A phenylalanine on a strand of human LSm5 (U6 snRNA-associated Sm-like protein) lies amid the hydrophobic and acidic side chains that make up this site. The binder is an antibody Fv.

Target: AANATTNPSQLLPLELVDKCIGSRIHIVMKSDKEIVGTLLGFDDFVNMVLEDVTEFEITPEGRRITKLDQILLNGNNITMLVPGGEGPEV

Starting design: VH: QVQLVQSGAEVKKPGASVKVSCKASGYKYTVYTDNWMRQAPGQGLEWMGWIFSLTGSTTYADKFQGRVTFTLDTSISTAYMELSRLRSDDTAVYYCARAGAKYLGGDPFDIWGQGTLVTVSS VL: DVVMTQSPLSLPVTLGQPASISCRSSQSLLSRLGKNFLHWYLQKPGQSPQLLIYEASNRASGVPDRFSGSGSGTDFTLKISRVEAEDVGVYYCMQSLESPHTFGQGTKLEIK

Predicted structure:
């Protein structure tokens, strides 16, 4: 049996998020929202401070694109984080 | 120039309140925490808590919970600390200091205000 | 609360000689990120504190390279390789891992 095997995905995600500070990231939310922004900082719960934010949301009227200056994003609402992402379908 | 400028010295009686202002200039205010410390005469530094300028979220040291309130006026880049029910042992220099939001709550204090002497005398 | 203990509390030093200040915490300051949330400040006479070292070992902007920080977990050290007259003041360590943030008692550095 492999008793010392470490899957890279089992590394502390905080260290990977730390390497994204100053970079564009693409965040997929538990809702139908996606967010692209520059990561300024975060805490142990992956609550993130972002700037130059573009929010993409599916609504009954179609896709909504919203520009925001700076936000604090709650880590509980995140399902996926993609370093360097441009957001949904360009 | 990046700086924090605090309001002037205050003399108060026991039981009163004091409100100290801390005005930021030379940087974009909304992505930092404002931390408050005090230093009694001849003594060391004591952290009182912080407010996050982006959200207004506060954390107070337990010792001050219920007596201290931090507020913001982001339109003029100013934080406030109000301490109520003053006692003689609240006599101290009160400092505000900026910390980044890189590791929210864990960042060092890289810019400090000049300090505000609050004297509480019976 | 995390207790921060500095030694010595009084540090007379001859100009040009090295100085060393110890800071111990009652619990580890090593975060889940692998960073020590331990910072050093200098308060010169009549002035506000100023940041010297952050995260145990990084010099703040404008701080001379004669200042260095080291340590991890519970034991930390600030060193000055050659003390100059402008280094006089009170040195504080501070932990920012836990709320409330707490300072050491301070070490008063004087030229003898």
């Amino acid at each position: 049996a492999a008793n010392a095997t470490t899957n890279p995905s089992q590394l502390l995600p905080l260290e990977l998020v730390d390497k994204c500070i100053g970079s564009r990231i693409h965040i997929v939310m538990k809702s139908d929202k996606e967010i692209v922004g520059t990561l300024l900082g975060f805490d142990d719960f992956v609550n993130m401070v972002l700037e130059d934010v573009t929010e993409f949301e599916i609504t009954p009227e179609g896709r909504r694109i919203t520009k925001l200056d700076q936000i604090l994003l709650n880590g509980n609402n995140i399902t996926m984080l993609v370093p360097g992402g441009e957001g949904p379908e360009v | 120039q990046v700086q924090l400028v605090q309001s002037g010295a205050e003399v108060k009686k026991p039981g009163a309140s004091v409100k100290v202002s801390c005005k930021a200039s030379g940087y974009k205010y909304t992505v930092y925490t404002d931390n408050w410390m005090r230093q009694a005469p001849g003594q060391g530094l004591e952290w009182m808590g912080w407010i996050f300028s982006l959200t207004g979220s506060t954390t107070y040291a337990d010792k001050f919970q219920g007596r201290v309130t931090f507020t913001l006026d982001t339109s003029i880049s100013t934080a406030y600390m109000e301490l109520s029910r003053l006692r003689s042992d609240d006599t101290a220099v009160y400092y505000c200091a900026r910390a980044g939001a890189k590791y929210l709550g864990g960042d060092p204090f890289d810019i400090w205000g000049q300090g505000t002497l609050v004297t509480v005398s019976s | 609360d995390v207790v921060m203990t500095q030694s010595p509390l009084s540090l007379p030093v001859t100009l040009g000689q090295p100085a060393s200040i110890s800071c111990r915490s009652s619990q580890s300051l090593l975060s889940r990120l692998g960073k020590n949330f331990l910072h050093w400040y200098l308060q010169k006479p009549g002035q506000s504190p100023q940041l010297l070292i952050y995260e145990a070992s990084n010099r703040a902007s404008g701080v001379p390279d004669r200042f260095s920080g080291s340590g991890s977990g519970t034991d930390f050290t600030l060193k000055i390789s050659r003390v100059e007259a402008e280094d006089v003041g009170v040195y504080y360590c501070m932990q920012s891992l836990e709320s409330p943030h707490t300072f050491g008692q301070g070490t008063k550095l004087e030229i003898k």

All structures and outcomes here are computed predictions, with none measured in an experiment. Numbering is sequential along each chain, and the incumbent is the best design so far.

## Trial 1

Problem: What does heavy-chain A101Y do to binding?

Solution: Essentially nothing is predicted, so the start remains the incumbent. In CDR-H3, alanine grazes target L40, G41 and F42. Tyrosine rests against L40, but heavy-chain V31 shifts from L40 to target V49, so gains and losses may cancel.

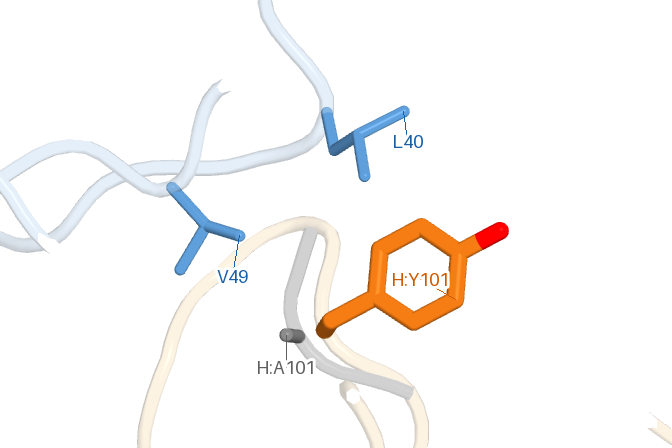
Heavy-chain A101Y, with the old side chain gray, the new one orange, and target L40 and V49 blue. Only one of the repeated predictions is pictured each time, with dashes for its possible hydrogen bonds; the text follows the consensus of the predictions, so the two can differ.

## Trial 2

Problem: Does heavy-chain Y103E give stronger binding than the incumbent's?

Solution: No, predicted binding weakens greatly. This CDR-H3 tyrosine hydrogen-bonds to target D18 and lies against D18, I21 and F42. Glutamate yields no reliable bound structure, probably because it removes the ring and brings negative charge beside D18.

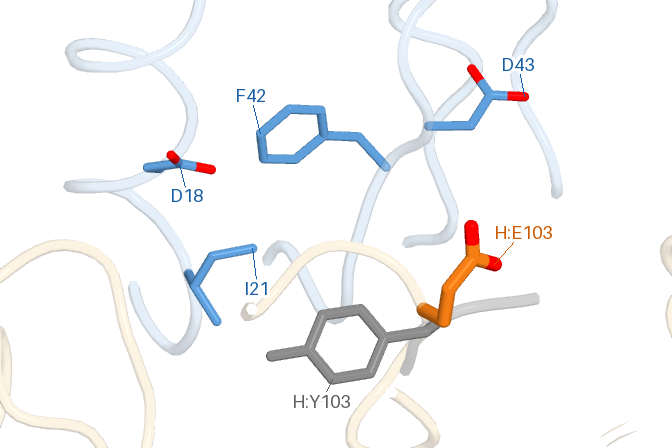
Heavy-chain Y103E with target D18, I21, F42 and D43.

## Trial 3

Problem: Only improvements are kept. Does heavy-chain S57E/A101M with light-chain H101L qualify?

Solution: It doesn't; modelled binding goes down. Methionine only skims the target, and the other two positions make no lasting contact. Heavy-chain L104 loses its backbone hydrogen bond to target F42, and CDR-H2 loses packing, but no single mutation can be blamed.

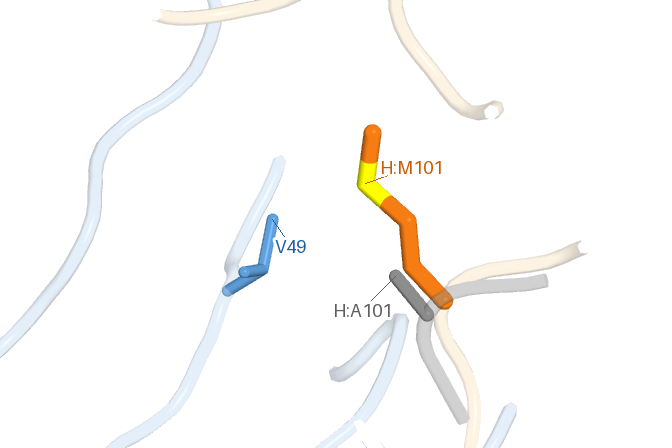
Heavy-chain A101M with target V49.

## Trial 4

Problem: How does light-chain L33I affect binding?

Solution: It improves predicted binding and joins the incumbent. Both side chains sit against target L14 and F42 from CDR-L1, and isoleucine also reaches D18 in this model. Branching nearer the backbone may fit this hydrophobic patch better.

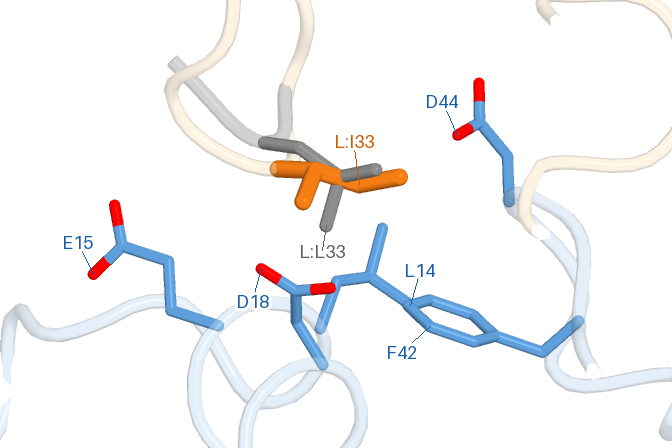
Light-chain L33I with target L14, D18 and F42.

## Trial 5

Problem: Does heavy-chain L54D strengthen binding?

Solution: No, computed binding is far weaker. The CDR-H2 leucine lies along target Q70, I71 and L72, whereas the aspartate variant cannot be placed with confidence. Burying a charge against this largely nonpolar stretch is probably costly.

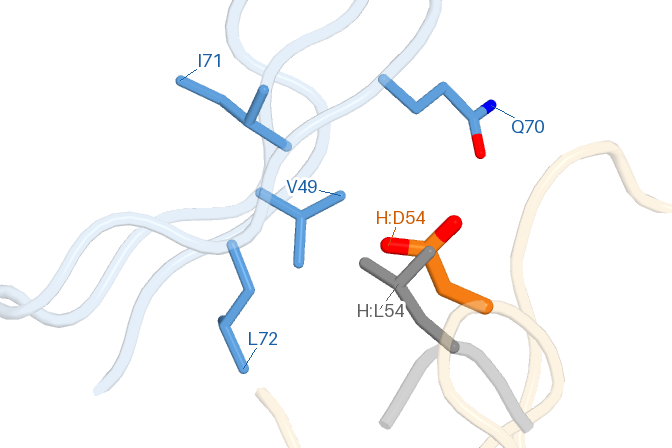
Heavy-chain L54D with target V49, Q70, I71 and L72.

## Trial 6

Problem: Does heavy-chain L54Y earn a place in the design?

Solution: It doesn't; predicted binding falls. Tyrosine keeps leucine's partners and adds a hydrogen bond to the target's Q70 backbone. However, heavy-chain V31, F52 and T55 lose contact with target Q70, V49 and L72 respectively, suggesting that the bulky ring displaces its neighbours.

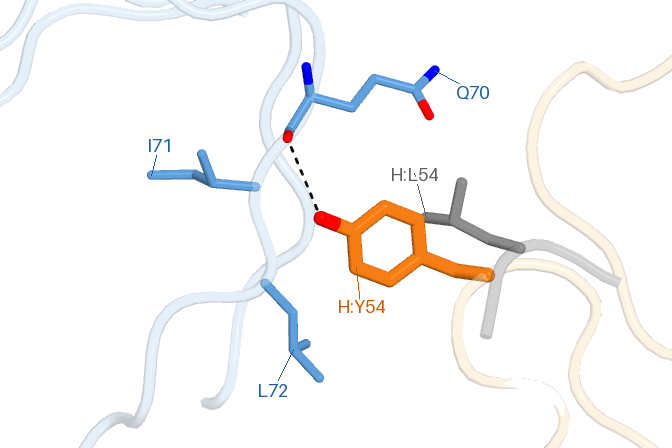
Heavy-chain L54Y with target Q70, I71 and L72, the old binder overlaid on the new pose.

## Trial 7

Problem: What does light-chain R32S do to binding?

Solution: It slightly impairs modelled binding, so arginine stays. This CDR-L1 arginine brushes target L12, L14 and D44, while serine forms hydrogen bonds with T5 and D44. New contacts near the target's possibly flexible N-terminus may not repay the loss of heavy-chain V31 packing against target Q70.

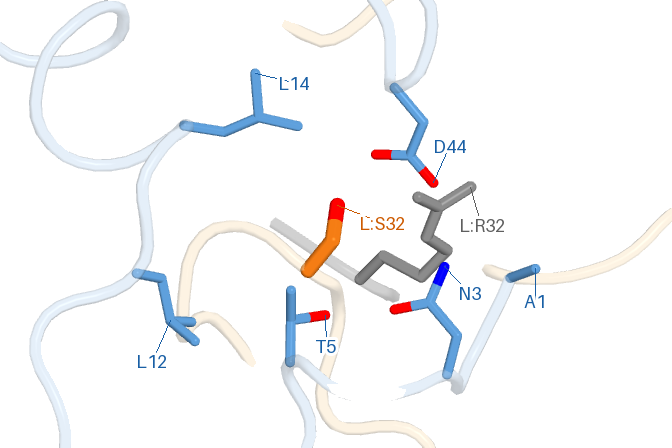
Light-chain R32S with target T5, L12, L14 and D44.

## Trial 8

Problem: Does heavy-chain G106R bind more strongly than the incumbent?

Solution: Yes, stronger binding is predicted, and the mutation is carried forward. Glycine has no stable partner, whereas arginine reaches from CDR-H3 to form a salt bridge with target D44. The charge pairing plausibly outweighs a lost contact between heavy-chain L54 and target L72.

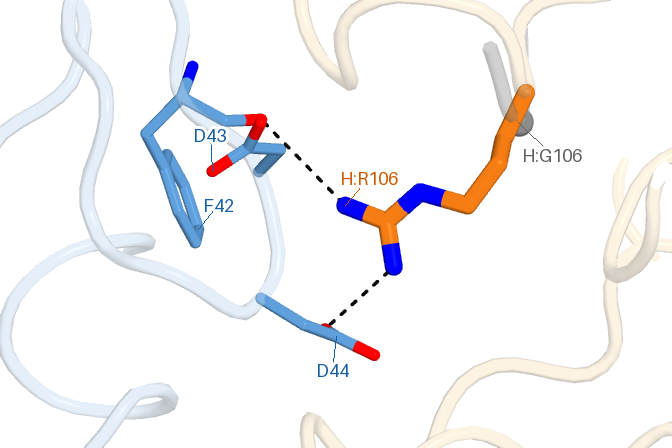
Heavy-chain G106R with target F42, D43 and D44.

## Trial 9

Problem: Does heavy-chain L54I qualify as an improvement?

Solution: It doesn't; computed binding drops. Isoleucine meets target Q70 and I71 as leucine does, but heavy-chain V31, F52 and T55 each lose packing. Together with the aspartate and tyrosine results, this suggests that leucine's shape matters as well as its hydrophobicity.

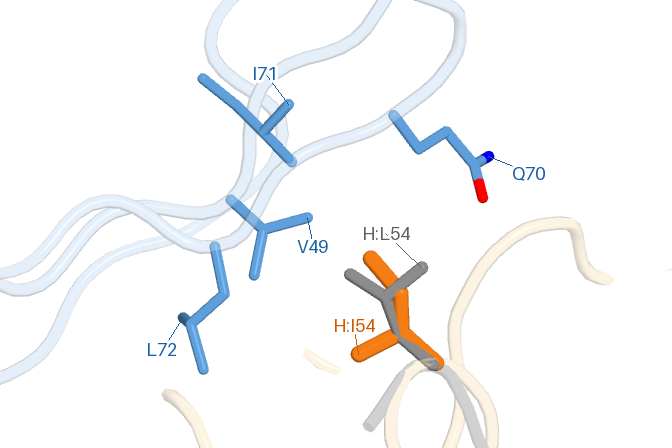
Heavy-chain L54I with target V49, Q70, I71 and L72.

## Trial 10

Problem: How does heavy-chain S57E alone affect binding?

Solution: It has no appreciable predicted effect, and the incumbent stands. The CDR-H2 serine has no regular target contact and glutamate merely grazes target L72, so the charge probably stays in solvent.

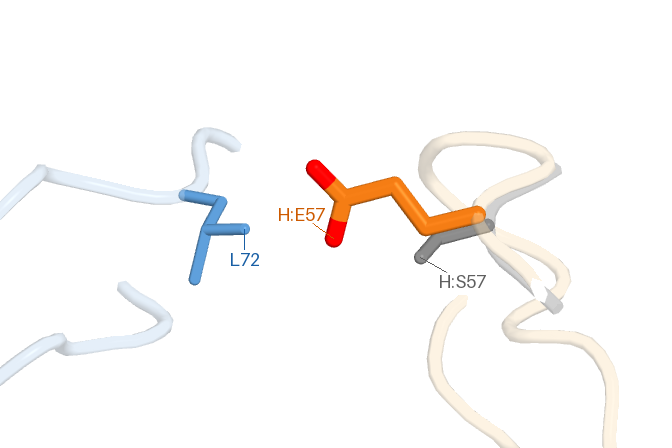
Heavy-chain S57E with target L72.

## Trial 11

Problem: Does heavy-chain T30S/T55N/G100S bring stronger binding?

Solution: Yes, predicted binding is slightly stronger, and all three enter the incumbent. In CDR-H1, serine hydrogen-bonds to target Q70, which threonine only brushes in the preceding incumbent. Heavy-chain N55 loosens the contact with target L72, and heavy-chain S100 finds no steady partner. The gain cannot be assigned to any one mutation.

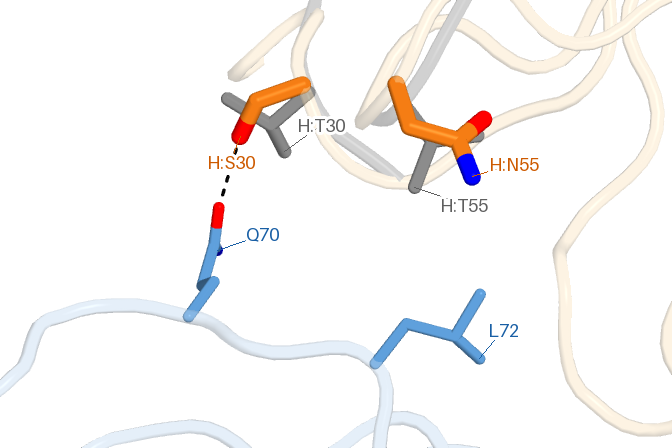
Heavy-chain T30S/T55N with target Q70 and L72.

## Trial 12

Problem: Is heavy-chain L104M/R106N with light-chain I33R worth keeping?

Solution: It isn't; modelled binding declines. Methionine adds target G41 and M48 to leucine's contacts. Asparagine gives up the salt bridge to target D44, while the new light-chain arginine forms one. Placing that charge against target L14 and F42 may be costly, but the contacts do not settle the cause.

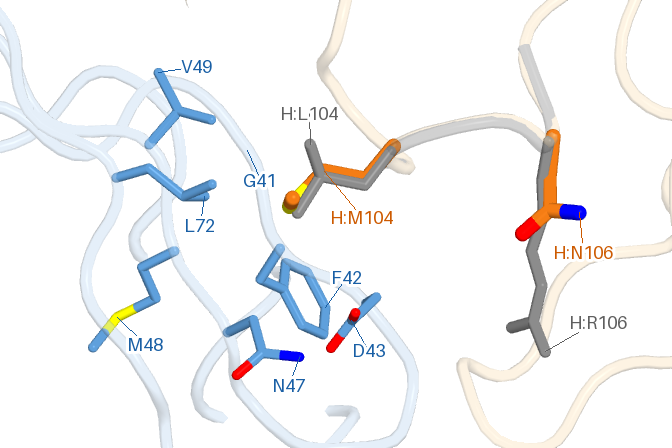
Heavy-chain L104M/R106N with target G41, F42, D43, N47, M48 and V49.

## Trial 13

Problem: What does heavy-chain S30T/F52Q/Y103L do to binding?

Solution: It severely impairs predicted binding, leaving no dependable pose. Two aromatic rings disappear together, one from target V49 and one from target D18, I21 and F42. Their loss is a likelier cause than the return of a previously tolerated threonine, though the effects are not separated.

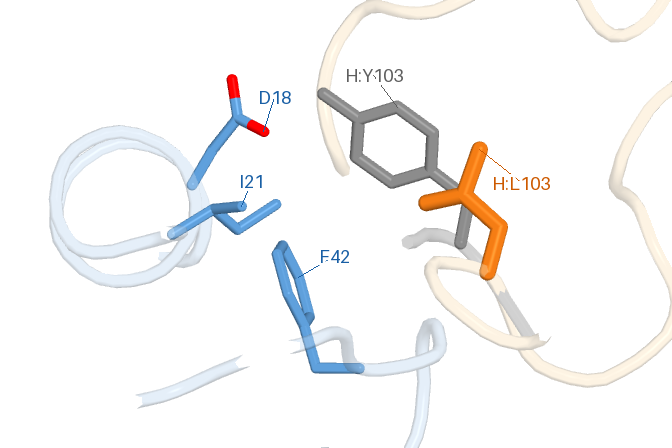
Heavy-chain Y103L with target D18, I21 and F42.

## Trial 14

Problem: Does light-chain K35R strengthen binding?

Solution: No; computed binding roughly matches the incumbent's, and lysine stays. Either CDR-L1 residue forms a salt bridge with target D18, so the two positive side chains seem interchangeable. An added bridge from heavy-chain K28 to target E51 brings no evident benefit.

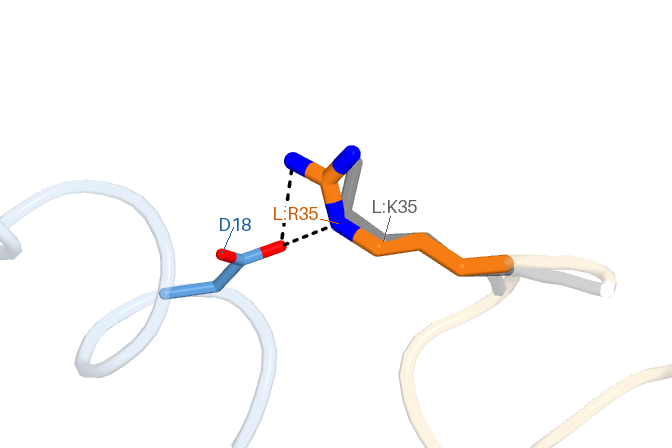
Light-chain K35R with target D18.

## Trial 15

Problem: Does heavy-chain S30Q/Y103Q with light-chain I33V make the cut?

Solution: It doesn't; predicted binding goes down. The glutamines preserve hydrogen bonds to target Q70 and D18, and valine still meets L14 and F42. However, heavy-chain Q103 lacks tyrosine's packing against D18 and I21, and heavy-chain L104 loses much of its own despite regaining a backbone hydrogen bond. Thinner CDR-H3 packing may explain the combined result.

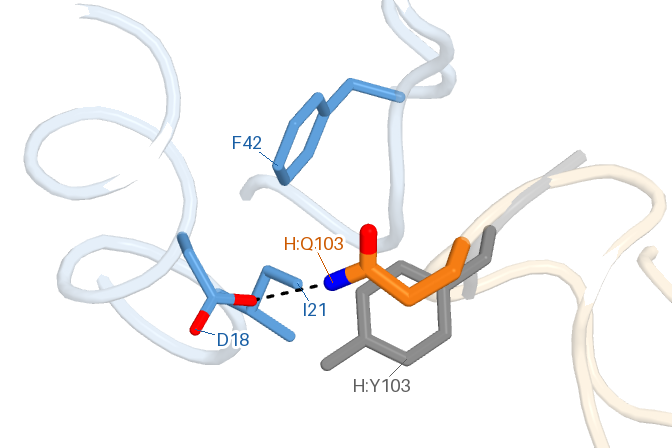
Heavy-chain Y103Q with target D18, I21 and F42.

## What the target wants

The best design, from trial 11, carries heavy-chain T30S/T55N/G100S/G106R and light-chain L33I. It is predicted to bind far better than the start, with moderate confidence in the modelled interface.

Final design: VH: QVQLVQSGAEVKKPGASVKVSCKASGYKYSVYTDNWMRQAPGQGLEWMGWIFSLNGSTTYADKFQGRVTFTLDTSISTAYMELSRLRSDDTAVYYCARASAKYLGRDPFDIWGQGTLVTVSS VL: DVVMTQSPLSLPVTLGQPASISCRSSQSLLSRIGKNFLHWYLQKPGQSPQLLIYEASNRASGVPDRFSGSGSGTDFTLKISRVEAEDVGVYYCMQSLESPHTFGQGTKLEIK

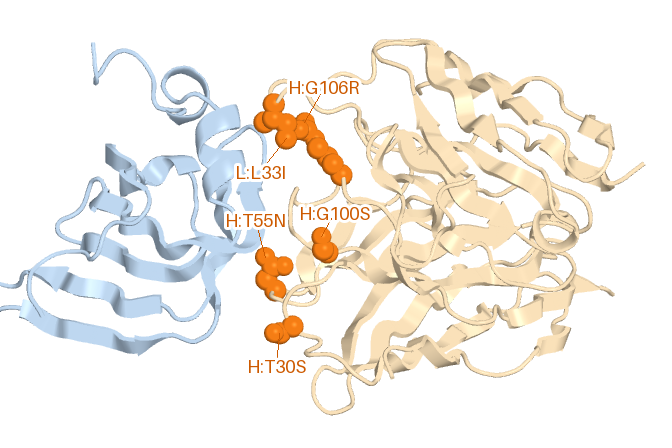
The final complex, with the target pale blue, the binder pale orange, and side chains that differ from the start as orange spheres.

The predictions favor surrounding target F42 with nonpolar surface: tyrosine at heavy-chain 103, which also hydrogen-bonds to target D18, leucine at heavy-chain 104, and isoleucine at light-chain 33. Heavy-chain K102 adds a backbone hydrogen bond to F42. Around this core they favor positive charges, with heavy-chain R106 facing target D44 and lysine or arginine at light-chain 35 facing D18. Heavy-chain K28, never varied, pairs with target D69.

Along target Q70 to L72, the models prefer leucine at heavy-chain 54, with heavy-chain S30 bonding to Q70, heavy-chain V31 against L40 and Q70, and heavy-chain F52 against V49. They most strongly disfavor acidic residues at heavy-chain 54 or 103 and the combination that removes the rings at heavy-chain 52 and 103. They also disfavor replacements at heavy-chain 54 that keep their own contacts while their neighbours lose packing.